The binder, an antibody Fv, covers a mostly helical surface of the Helicobacter DUF2018 domain-containing protein, where nonpolar side chains lie among serines and charged residues. All structures and binding effects described here are computed rather than measured.

Target sequence: MWENKEDELDMFYGSPTDKWKDVIFNASRTLASKELDRLLEELALYELLFEEIECNVDLREFYYKVKNESSELKKRLEENKQSIALESTSKILSENE

Starting binder: VH: EVQLVQSGAEVKKPGESLKISCKGSGYRFEVYFIGWVRQMPGKGLEWMGIIFPALDYIRYSPSFQGQVTISADKSITTAYLQWSSLKASDTAMYYCARGRYFGNVLTMDLWGQGTLVTVSS VL: DIVMTQTPLSSPVTLGQPASISCRSSQSVLNIRGDNYLSWLQQRPGQPPRLLIYEASNRFSGVPDRFSGSGAGTDFTLKISRVEAEDVGVYYCMQTLQYPFTFGGGTKVEIK

Predicted complex (target, then binder):
């Protein structure tokens, strides 16, 4: 009856990323701006790192592989997104630096 | 004043259900993690799972997935750990711990006093 | 799973002498941001664990300065510079880099 409750719970309760969006939309402009700036800077830093190490991996091709060819990588991508959302939410709502 | 207070010791028989509680006070409960940790008699610590109440996010250790249920009631700042059918091997001390970020690192910085669960015939 | 291995299992120490506890992880607990996802806990006899050290080397509030943590990546050390009677107990390392979170097996510090 209750098979694989982890997957069912995620499906029934919405994802942490969906709830994180609500946190951003309802945060003060100052808190939301600070967090969005932090996320943008981190993404830009990863792009710069890939340039500095002369990474030649085609990200679109890798994304296609993740989305369509590997259930393990697809699961890991979702887990990473949820972890980022939890960290972001905690920082905004706890007001810790 | 900041504390986690757990429910009292339990003596149960195999097959019975049980729900133990962890009440957080003196801080904003829903925006910190609550983790559950088992310590079997004379043994070390084992992480069972964690809940982030603000987002209803729950993650179990694979070793405990399907064997316990973690939940929380934000309105009374309380987290729960529950068994539908206890086994003698569930005899242990159970701790709740609050998780928060120090910078980027999630750390268990506040611990409850523990709940001793004894399951015997 | 990241396996955390502590040595020694038991560390009997003369009062006032140093103690040193090692924790080794099966994979690095250092993330790309440069943070070590390692904490040290103390469990005195009959008491719950309490946090001593976070991020490998930062003392938690209220922890005496005789406790210090060091190391990075896979190798970490907790040192007690002069062991006191209240330092008797079991010490655990814990990683929170990835699920499932895992603890070392514990090191018992006792006065001989």
């Amino acid at each position: 009856m209750w098979e694989n409750k982890e997957d069912e719970l995620d499906m029934f309760y919405g994802s942490p990323t969906d709830k994180w969006k609500d946190v951003i939309f309802n945060a003060s402009r100052t808190l939301a701006s600070k967090e969005l700036d932090r996320l943008l800077e981190e993404l830009a830093l990863y792009e710069l790192l890939f340039e500095e190490i002369e990474c030649n991996v085609d990200l679109r091709e890798f994304y296609y592989k993740v989305k369509n060819e590997s259930s393990e990588l697809k699961k890991r991508l979702e887990e990473n997104k949820q972890s980022i959302a939890l960290e972001s939410t905690s920082k905004i709502l706890s007001e810790n630096e | 004043e900041v504390q986690l207070v757990q429910s009292g010791a339990e003596v149960k028989k195999p097959g019975e259900s049980l729900k133990i509680s962890c009440k957080g006070s003196g801080y904003r409960f829903e925006v910190y993690f609550i983790g559950w940790v088992r310590q079997m008699p004379g043994k070390g610590l084992e992480w069972m799972g964690i809940i982030f109440p603000a987002l209803d996010y729950i993650r179990y250790s694979p070793s405990f997935q399907g064997q316990v249920t973690i939940s929380a009631d934000k309105s009374i700042t309380t987290a729960y750990l529950q068994w539908s059918s206890l086994k003698a091997s569930d005899t242990a001390m159970y701790y709740c711990a609050r998780g928060r970020y120090f910078g980027n690192v999630l750390t268990m910085d506040l611990w409850g006093q523990g709940t001793l669960v004894t399951v015997s015939s | 799973d990241i396996v955390m291995t502590q040595t020694p299992l038991s560390s009997p120490v003369t009062l006032g002498q140093p103690a040193s506890i090692s924790c080794r992880s099966s994979q690095s607990v250092l993330n790309i941001r440069g943070d070590n996802y390692l904490s040290w806990l103390q469990q005195r006899p009959g008491q719950p664990p309490r946090l001593l050290i976070y991020e490998a080397s930062n003392r938690f509030s209220g922890v005496p300065d005789r406790f210090s943590g060091s190391g990075a990546g896979t190798d970490f050390t907790l040192k007690i510079s002069r062991v006191e009677a209240e330092d008797v107990g079991v010490y655990y390392c814990m990683q929170t880099l990835q699920y499932p979170f895992t603890f070392g097996g514990g090191t018992k510090v006792e006065i001989k």

Binder residues carry H: or L: for the heavy or light chain, and target residues have no prefix. Numbering is sequential along each chain. Each step is compared with the reference, the best design up to that point.

## Step 1: H:Phe33→Pro

Proline replaces a CDR-H1 ring that rests on the target's Leu86. With it in place, the binder is predicted to underperform the reference. No reliable complex emerges; proline may both sacrifice the packing and distort the backbone.

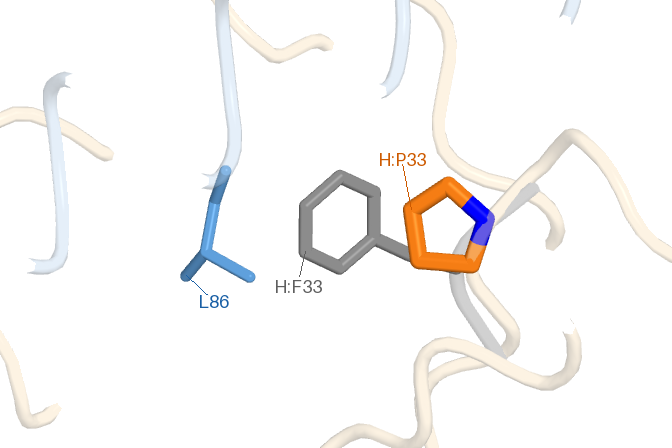
H:Phe33→Pro, with the old side chain in gray, the new one in orange and the target's Leu86 in blue. Throughout, dashed lines are the polar contacts of just the one model drawn; the discussion ignores those that don't recur across predictions.

## Step 2: H:Val31→Leu + L:Arg33→Tyr

H:Val31, in CDR-H1, touches Leu93. L:Arg33, in CDR-L1, forms salt bridges with Glu42 and Glu87, close to the positive Arg38 and Lys91. Modelling the pair suggests poorer binding. The binder's placement is uncertain, and either extra bulk or lost charge pairing could be responsible.

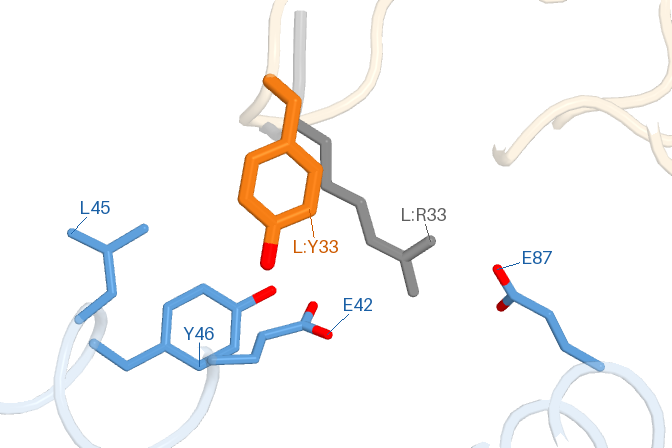
L:Arg33→Tyr, overlaid on the reference pose, near Glu42, Leu45, Tyr46 and Glu87.

## Step 3: H:Tyr32→His + H:Leu55→Phe

H:Tyr32, in CDR-H1, grazes Ser94. H:Leu55, in CDR-H2, lies against Pro16, Lys19, Leu86 and Thr89, with a backbone hydrogen bond to Lys19. The variant is predicted to bind better and becomes the reference.

H:His32 touches and hydrogen-bonds to Glu97, while H:Phe55 keeps the leucine's contacts. The binder shifts: the H:Val31 backbone bonds to Ser90, H:Tyr101 reaches Lys91, and H:Asp56 loses its salt bridge to Lys19. New polar bonds and fuller nonpolar packing may both help, but neither replacement can be credited alone.

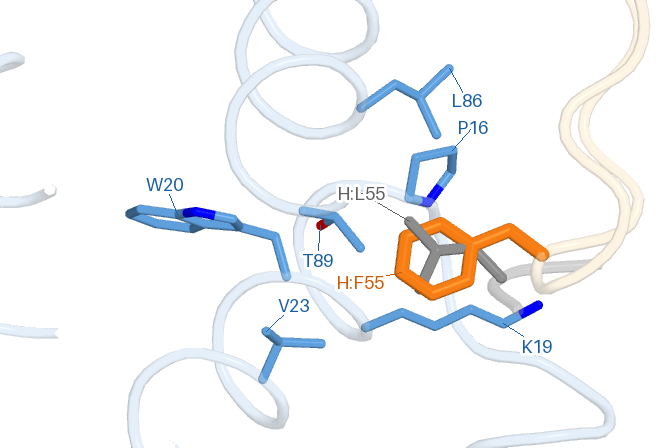
H:Leu55→Phe among Pro16, Lys19, Trp20, Val23, Leu86 and Thr89.

## Step 4: H:Phe52→Met

This CDR-H2 phenylalanine covers Leu86, Thr89 and Ser90. When methionine is evaluated there, the computed call is strongly unfavorable. No dependable structure results, but a flexible chain plausibly covers this helix less well than a flat, rigid ring.

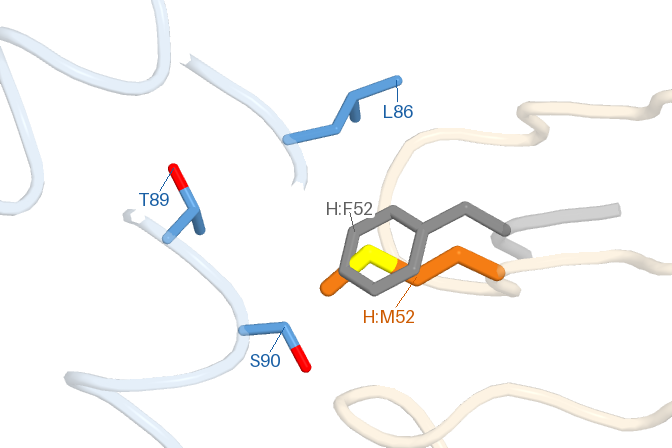
H:Phe52→Met beside Leu86, Thr89 and Ser90.

## Step 5: H:Asn104→Asp + L:Ile32→Gly

H:Asn104, in CDR-H3, hydrogen-bonds to Lys91, and L:Ile32, in CDR-L1, leans on Leu45, Tyr46 and Leu49. Given both replacements, binding is expected to be greatly diminished. The new contacts are unresolved. Glycine removes a nonpolar side chain, and aspartate may be repelled by Glu87; either could matter.

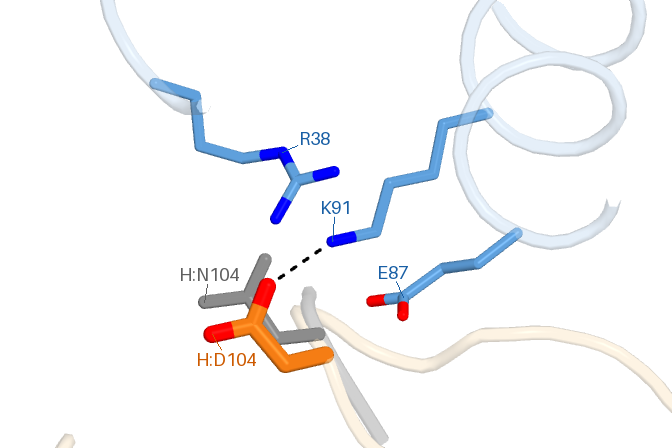
H:Asn104→Asp with Arg38, Glu87 and Lys91.

## Step 6: H:Arg100→Lys + L:Ile32→Leu

H:Arg100, in CDR-H3, only brushes Glu97, while L:Ile32 meets Leu45, Tyr46 and Leu49. With these replacements, the modelled binder holds the target about as firmly, and the reference stays.

The lysine remains marginal, and the leucine touches only Tyr46. H:Arg28 gains a backbone hydrogen bond to Glu97 and H:Phe55 reaches Val23, while H:Tyr101 leaves Lys91. Gains and losses may cancel.

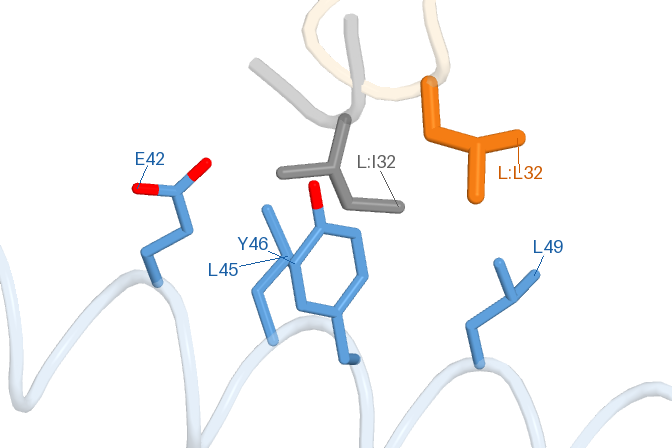
L:Ile32→Leu near Glu42, Leu45, Tyr46 and Leu49.

## Step 7: H:Phe55→Arg + H:Tyr101→Val

H:Phe55 occupies the patch around Pro16 and Leu86, and H:Tyr101, in CDR-H3, spans Glu87, Ser90 and Lys91. With both replaced, the binder is predicted to fall far short of the reference. It cannot be placed reliably, perhaps because two broad rings disappear and a positive charge arrives near Lys19.

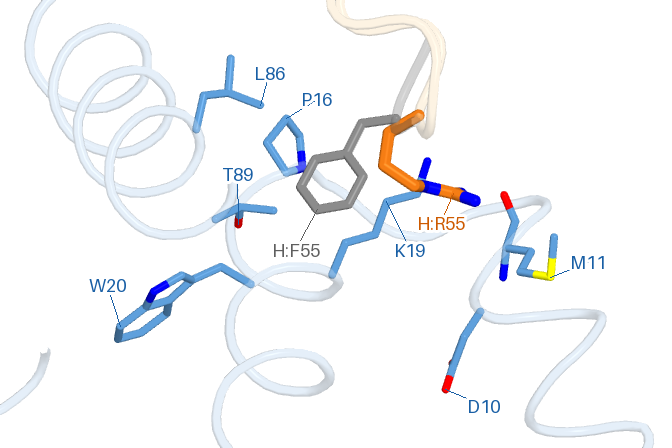
H:Phe55→Arg, overlaid on the reference pose, near Pro16, Lys19, Trp20 and Leu86.

## Step 8: H:Phe52→Leu + L:Ile32→Asp

H:Phe52 sits on Leu86, Thr89 and Ser90, and L:Ile32 on Leu45, Tyr46 and Leu49. The calculation suggests much poorer binding, with no trustworthy arrangement of the chains. Leucine offers less surface than phenylalanine, and aspartate should suit nonpolar neighbours badly, but their effects cannot be separated.

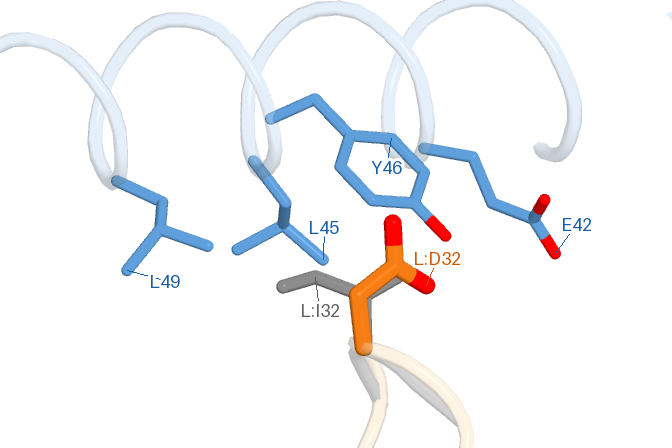
L:Ile32→Asp, superposed on the reference pose, beside Glu42, Leu45, Tyr46 and Leu49.

## Step 9: H:Phe52→Val + H:Phe55→Trp

Both phenylalanines touch Leu86 and Thr89; here one position shrinks and the other grows. The variant is predicted to bind far worse. Its geometry is uncertain, but added bulk at H:55 apparently cannot make up for a missing ring at H:52.

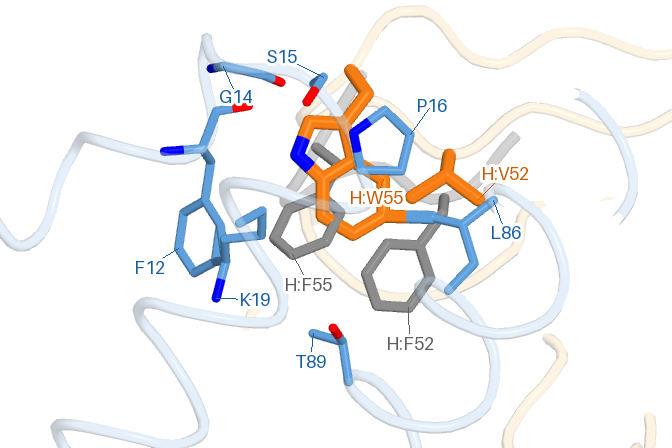
H:Phe52→Val + H:Phe55→Trp with Phe12, Pro16, Lys19, Leu86 and Thr89.

## Step 10: L:Arg33→Lys

In the reference, this arginine lies against Glu42 and forms a salt bridge with it, but is also near Arg38 and Lys91. The computed call on lysine is favorable, and it is carried forward.

Lysine keeps the Glu42 contacts and stays near Arg38, but no longer approaches Lys91. The H:Gly103 backbone now bonds to Lys91, the H:Arg28 backbone bonds to Glu97, and H:Phe55 touches Val23. The shorter side chain likely eases repulsion while preserving the useful charge pair.

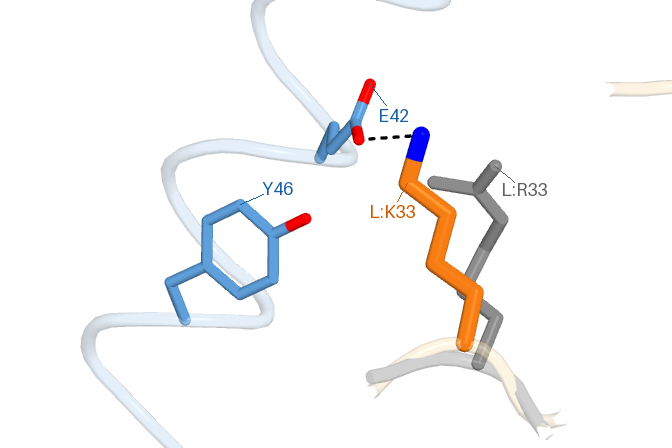
L:Arg33→Lys beside Glu42 and Tyr46, with the previous binder overlaid on the new pose.

## Step 11: H:Phe55→Trp

The phenylalanine contacts Pro16, Lys19, Val23, Leu86 and Thr89. Given tryptophan, the expectation is diminished binding.

The binder shifts, bringing L:Lys33 against Leu45. Tryptophan loses Pro16, and its backbone bonds to Asn4 instead of Lys19. The double ring seems too large to sit as phenylalanine does.

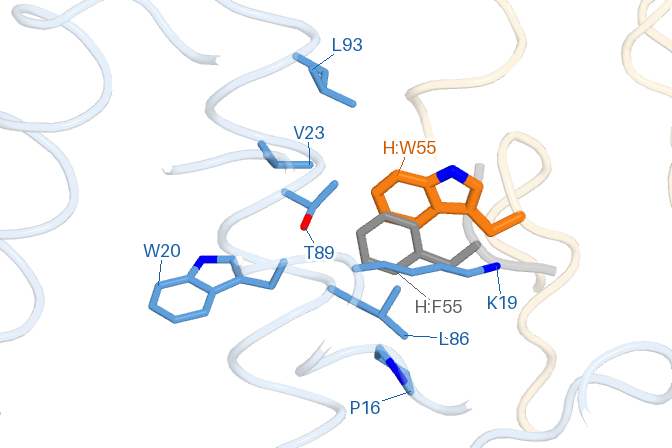
H:Phe55→Trp among Pro16, Lys19, Val23, Leu86 and Thr89.

## Step 12: H:Phe55→Arg

Arginine replaces the same ring between Pro16, Lys19 and Leu86, with no accompanying change. The binder is predicted to hold the target far less firmly. No convincing complex forms in the model, probably because a positive group is ill suited to a largely nonpolar patch bordered by Lys19.

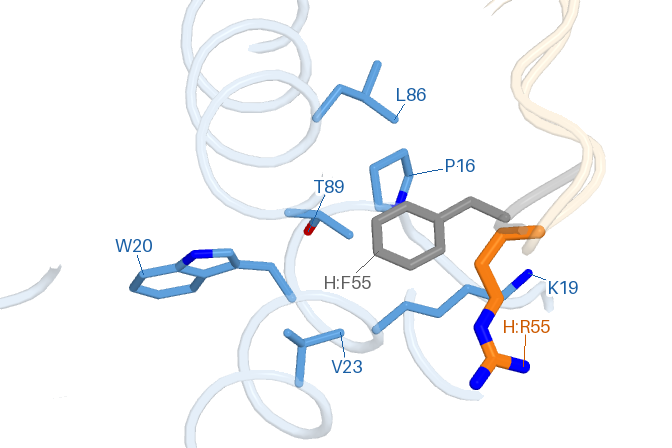
H:Phe55→Arg, superposed on the reference pose, with Pro16, Lys19, Val23 and Leu86.

## Step 13: H:Val31→Ile

The valine touches Leu93 and Ser94, and its backbone hydrogen-bonds to Ser90. With isoleucine in place, the modelled binder underperforms the reference.

The side-chain contacts survive, but the Ser90 bond goes, as do the backbone bonds from H:Arg28 to Glu97 and H:Gly103 to Lys91. The extra carbon may prop the loop away from the helix.

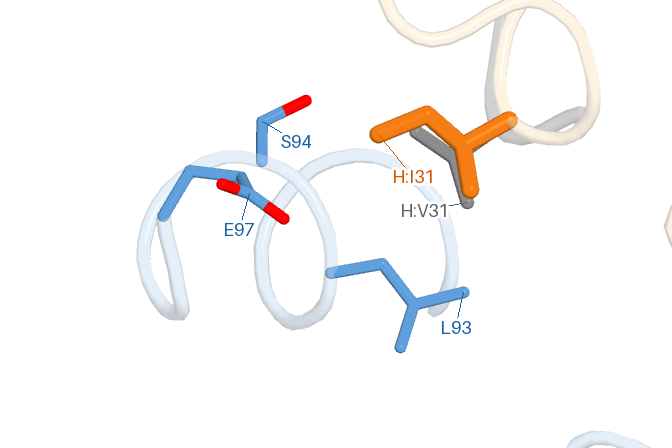
H:Val31→Ile beside Leu93, Ser94 and Glu97.

## Step 14: H:Tyr57→Leu

This CDR-H2 tyrosine rests on Pro16 and Leu86. Modelling leucine suggests much poorer binding.

Leucine keeps both partners and adds Trp2 and Asn4, and other heavy-chain residues also meet the target's N-terminal segment. However, H:Phe55 loses Pro16 and H:Gly103 loses its bond to Lys91. The ring may support neighbouring packing, though the contacts do not explain so large a drop.

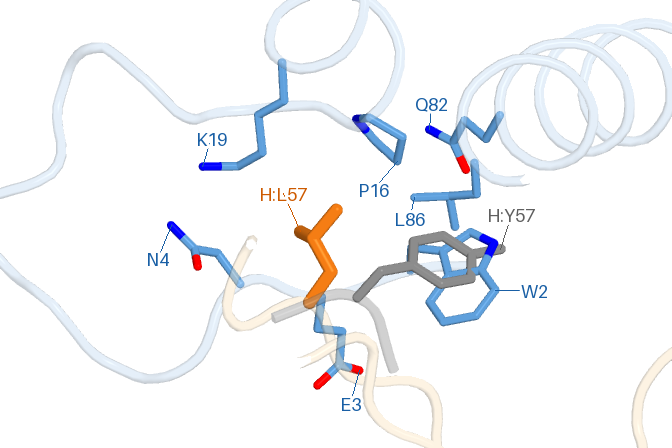
H:Tyr57→Leu with Trp2, Asn4, Pro16 and Leu86.

## Step 15: H:Val31→Ala

Alanine trims the side chain that faces Leu93 and Ser94. The variant is expected to bind better and becomes the reference.

Both contacts and the backbone bond to Ser90 persist. H:Arg28 now settles against Leu93, although H:Asn104 loses its hydrogen bond to Lys91. Taken with the isoleucine result, this suggests a tight space where a small residue lets the loop fit more comfortably.

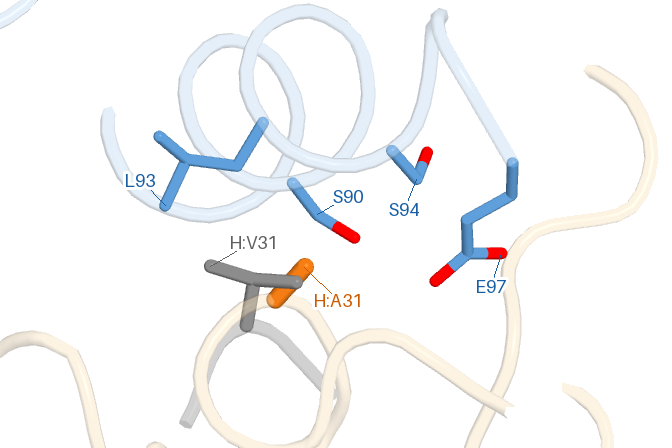
H:Val31→Ala near Ser90, Leu93, Ser94 and Glu97.

## Step 16: H:Tyr27→Asn

This CDR-H1 tyrosine makes only glancing contact with Glu97. Evaluating asparagine gives an unfavorable prediction for binding.

Asparagine is equally peripheral, but neighbouring H:Arg28 loses its packing on Leu93 and its hydrogen bonds to Leu93 and Glu97, while gaining contact with Asn96. The tyrosine may act indirectly, by shaping the loop.

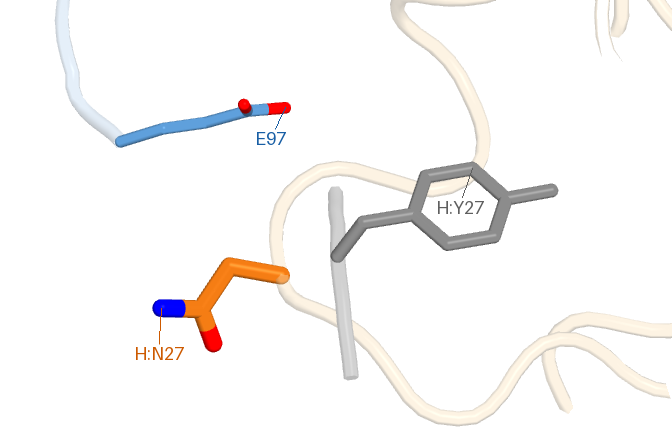
H:Tyr27→Asn near Glu97.

## Step 17: H:Tyr27→Val

A nonpolar residue now replaces the same tyrosine at the edge of Glu97. Given valine, predicted binding is diminished. Valine also just skims Glu97, and H:Arg28 again loses its backbone bond to that residue. Hydrophobicity alone seems insufficient to support the loop as the ring does.

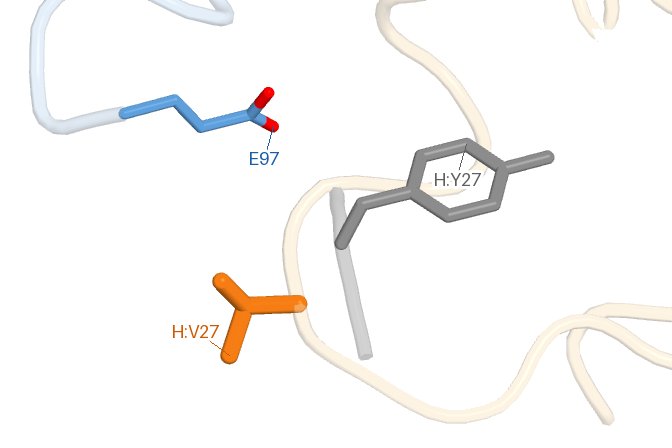
H:Tyr27→Val beside Glu97.

## Step 18: H:Tyr101→Lys

The tyrosine lies across Glu87 and Ser90. With lysine, the binder is computed to hold the target far less firmly.

Lysine touches Glu87 and forms a salt bridge with it but gives up Ser90, and H:Arg28 no longer packs against Glu97. A charge pair that competes with water probably cannot repay the loss of a broad aromatic face.

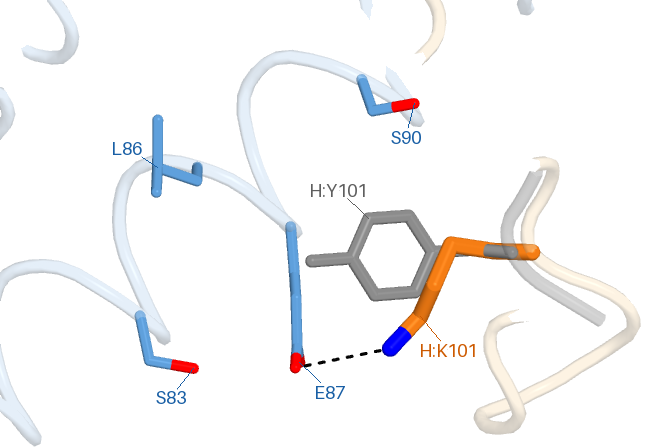
H:Tyr101→Lys with Ser83, Leu86, Glu87 and Ser90.

## The resulting design and what the target favors

The best design is that of step 15, carrying H:Val31→Ala + H:Tyr32→His + H:Leu55→Phe + L:Arg33→Lys. It is predicted to bind far better than the start, with moderate confidence in the modelled interface.

Final binder: VH: EVQLVQSGAEVKKPGESLKISCKGSGYRFEAHFIGWVRQMPGKGLEWMGIIFPAFDYIRYSPSFQGQVTISADKSITTAYLQWSSLKASDTAMYYCARGRYFGNVLTMDLWGQGTLVTVSS VL: DIVMTQTPLSSPVTLGQPASISCRSSQSVLNIKGDNYLSWLQQRPGQPPRLLIYEASNRFSGVPDRFSGSGAGTDFTLKISRVEAEDVGVYYCMQTLQYPFTFGGGTKVEIK

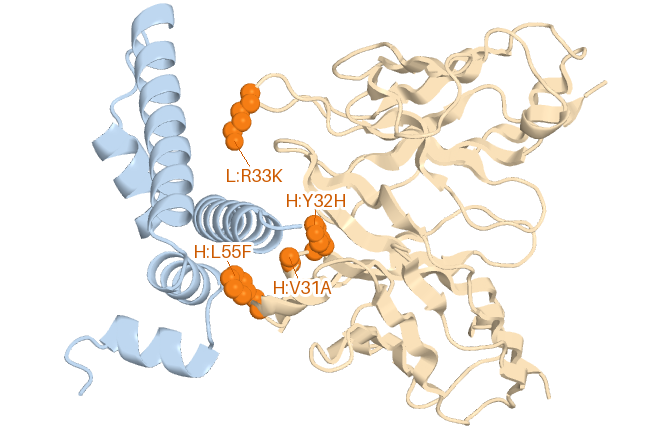
The whole final complex, with the target in pale blue, the binder in pale orange and the side chains that differ from the start as orange spheres.

The predictions favor an aromatic cluster over Pro16, Leu86, Thr89 and Ser90, made of H:Phe33, H:Phe52, H:Phe55, H:Tyr57 and H:Tyr101. Each loses predicted binding when replaced alone. At H:55, which also reaches Trp20 and Val23 in the final model, phenylalanine is preferred to both the larger tryptophan and the charged arginine.

Toward Leu93 and Glu97, they favor a small residue at H:31 and tyrosine at H:27, apparently so that CDR-H1 can keep its hydrogen bonds. H:His32 adds a bond to Glu97, though its own contribution is not isolated. On the light chain, lysine is preferred to arginine at L:33 for pairing with Glu42, and isoleucine or leucine at L:32 appears compatible with Tyr46.

The modelled results argue against proline at H:33, added bulk at H:31, positive charge at H:55, and trading interface rings for aliphatic or charged chains, even when the trade brings new contacts or a salt bridge.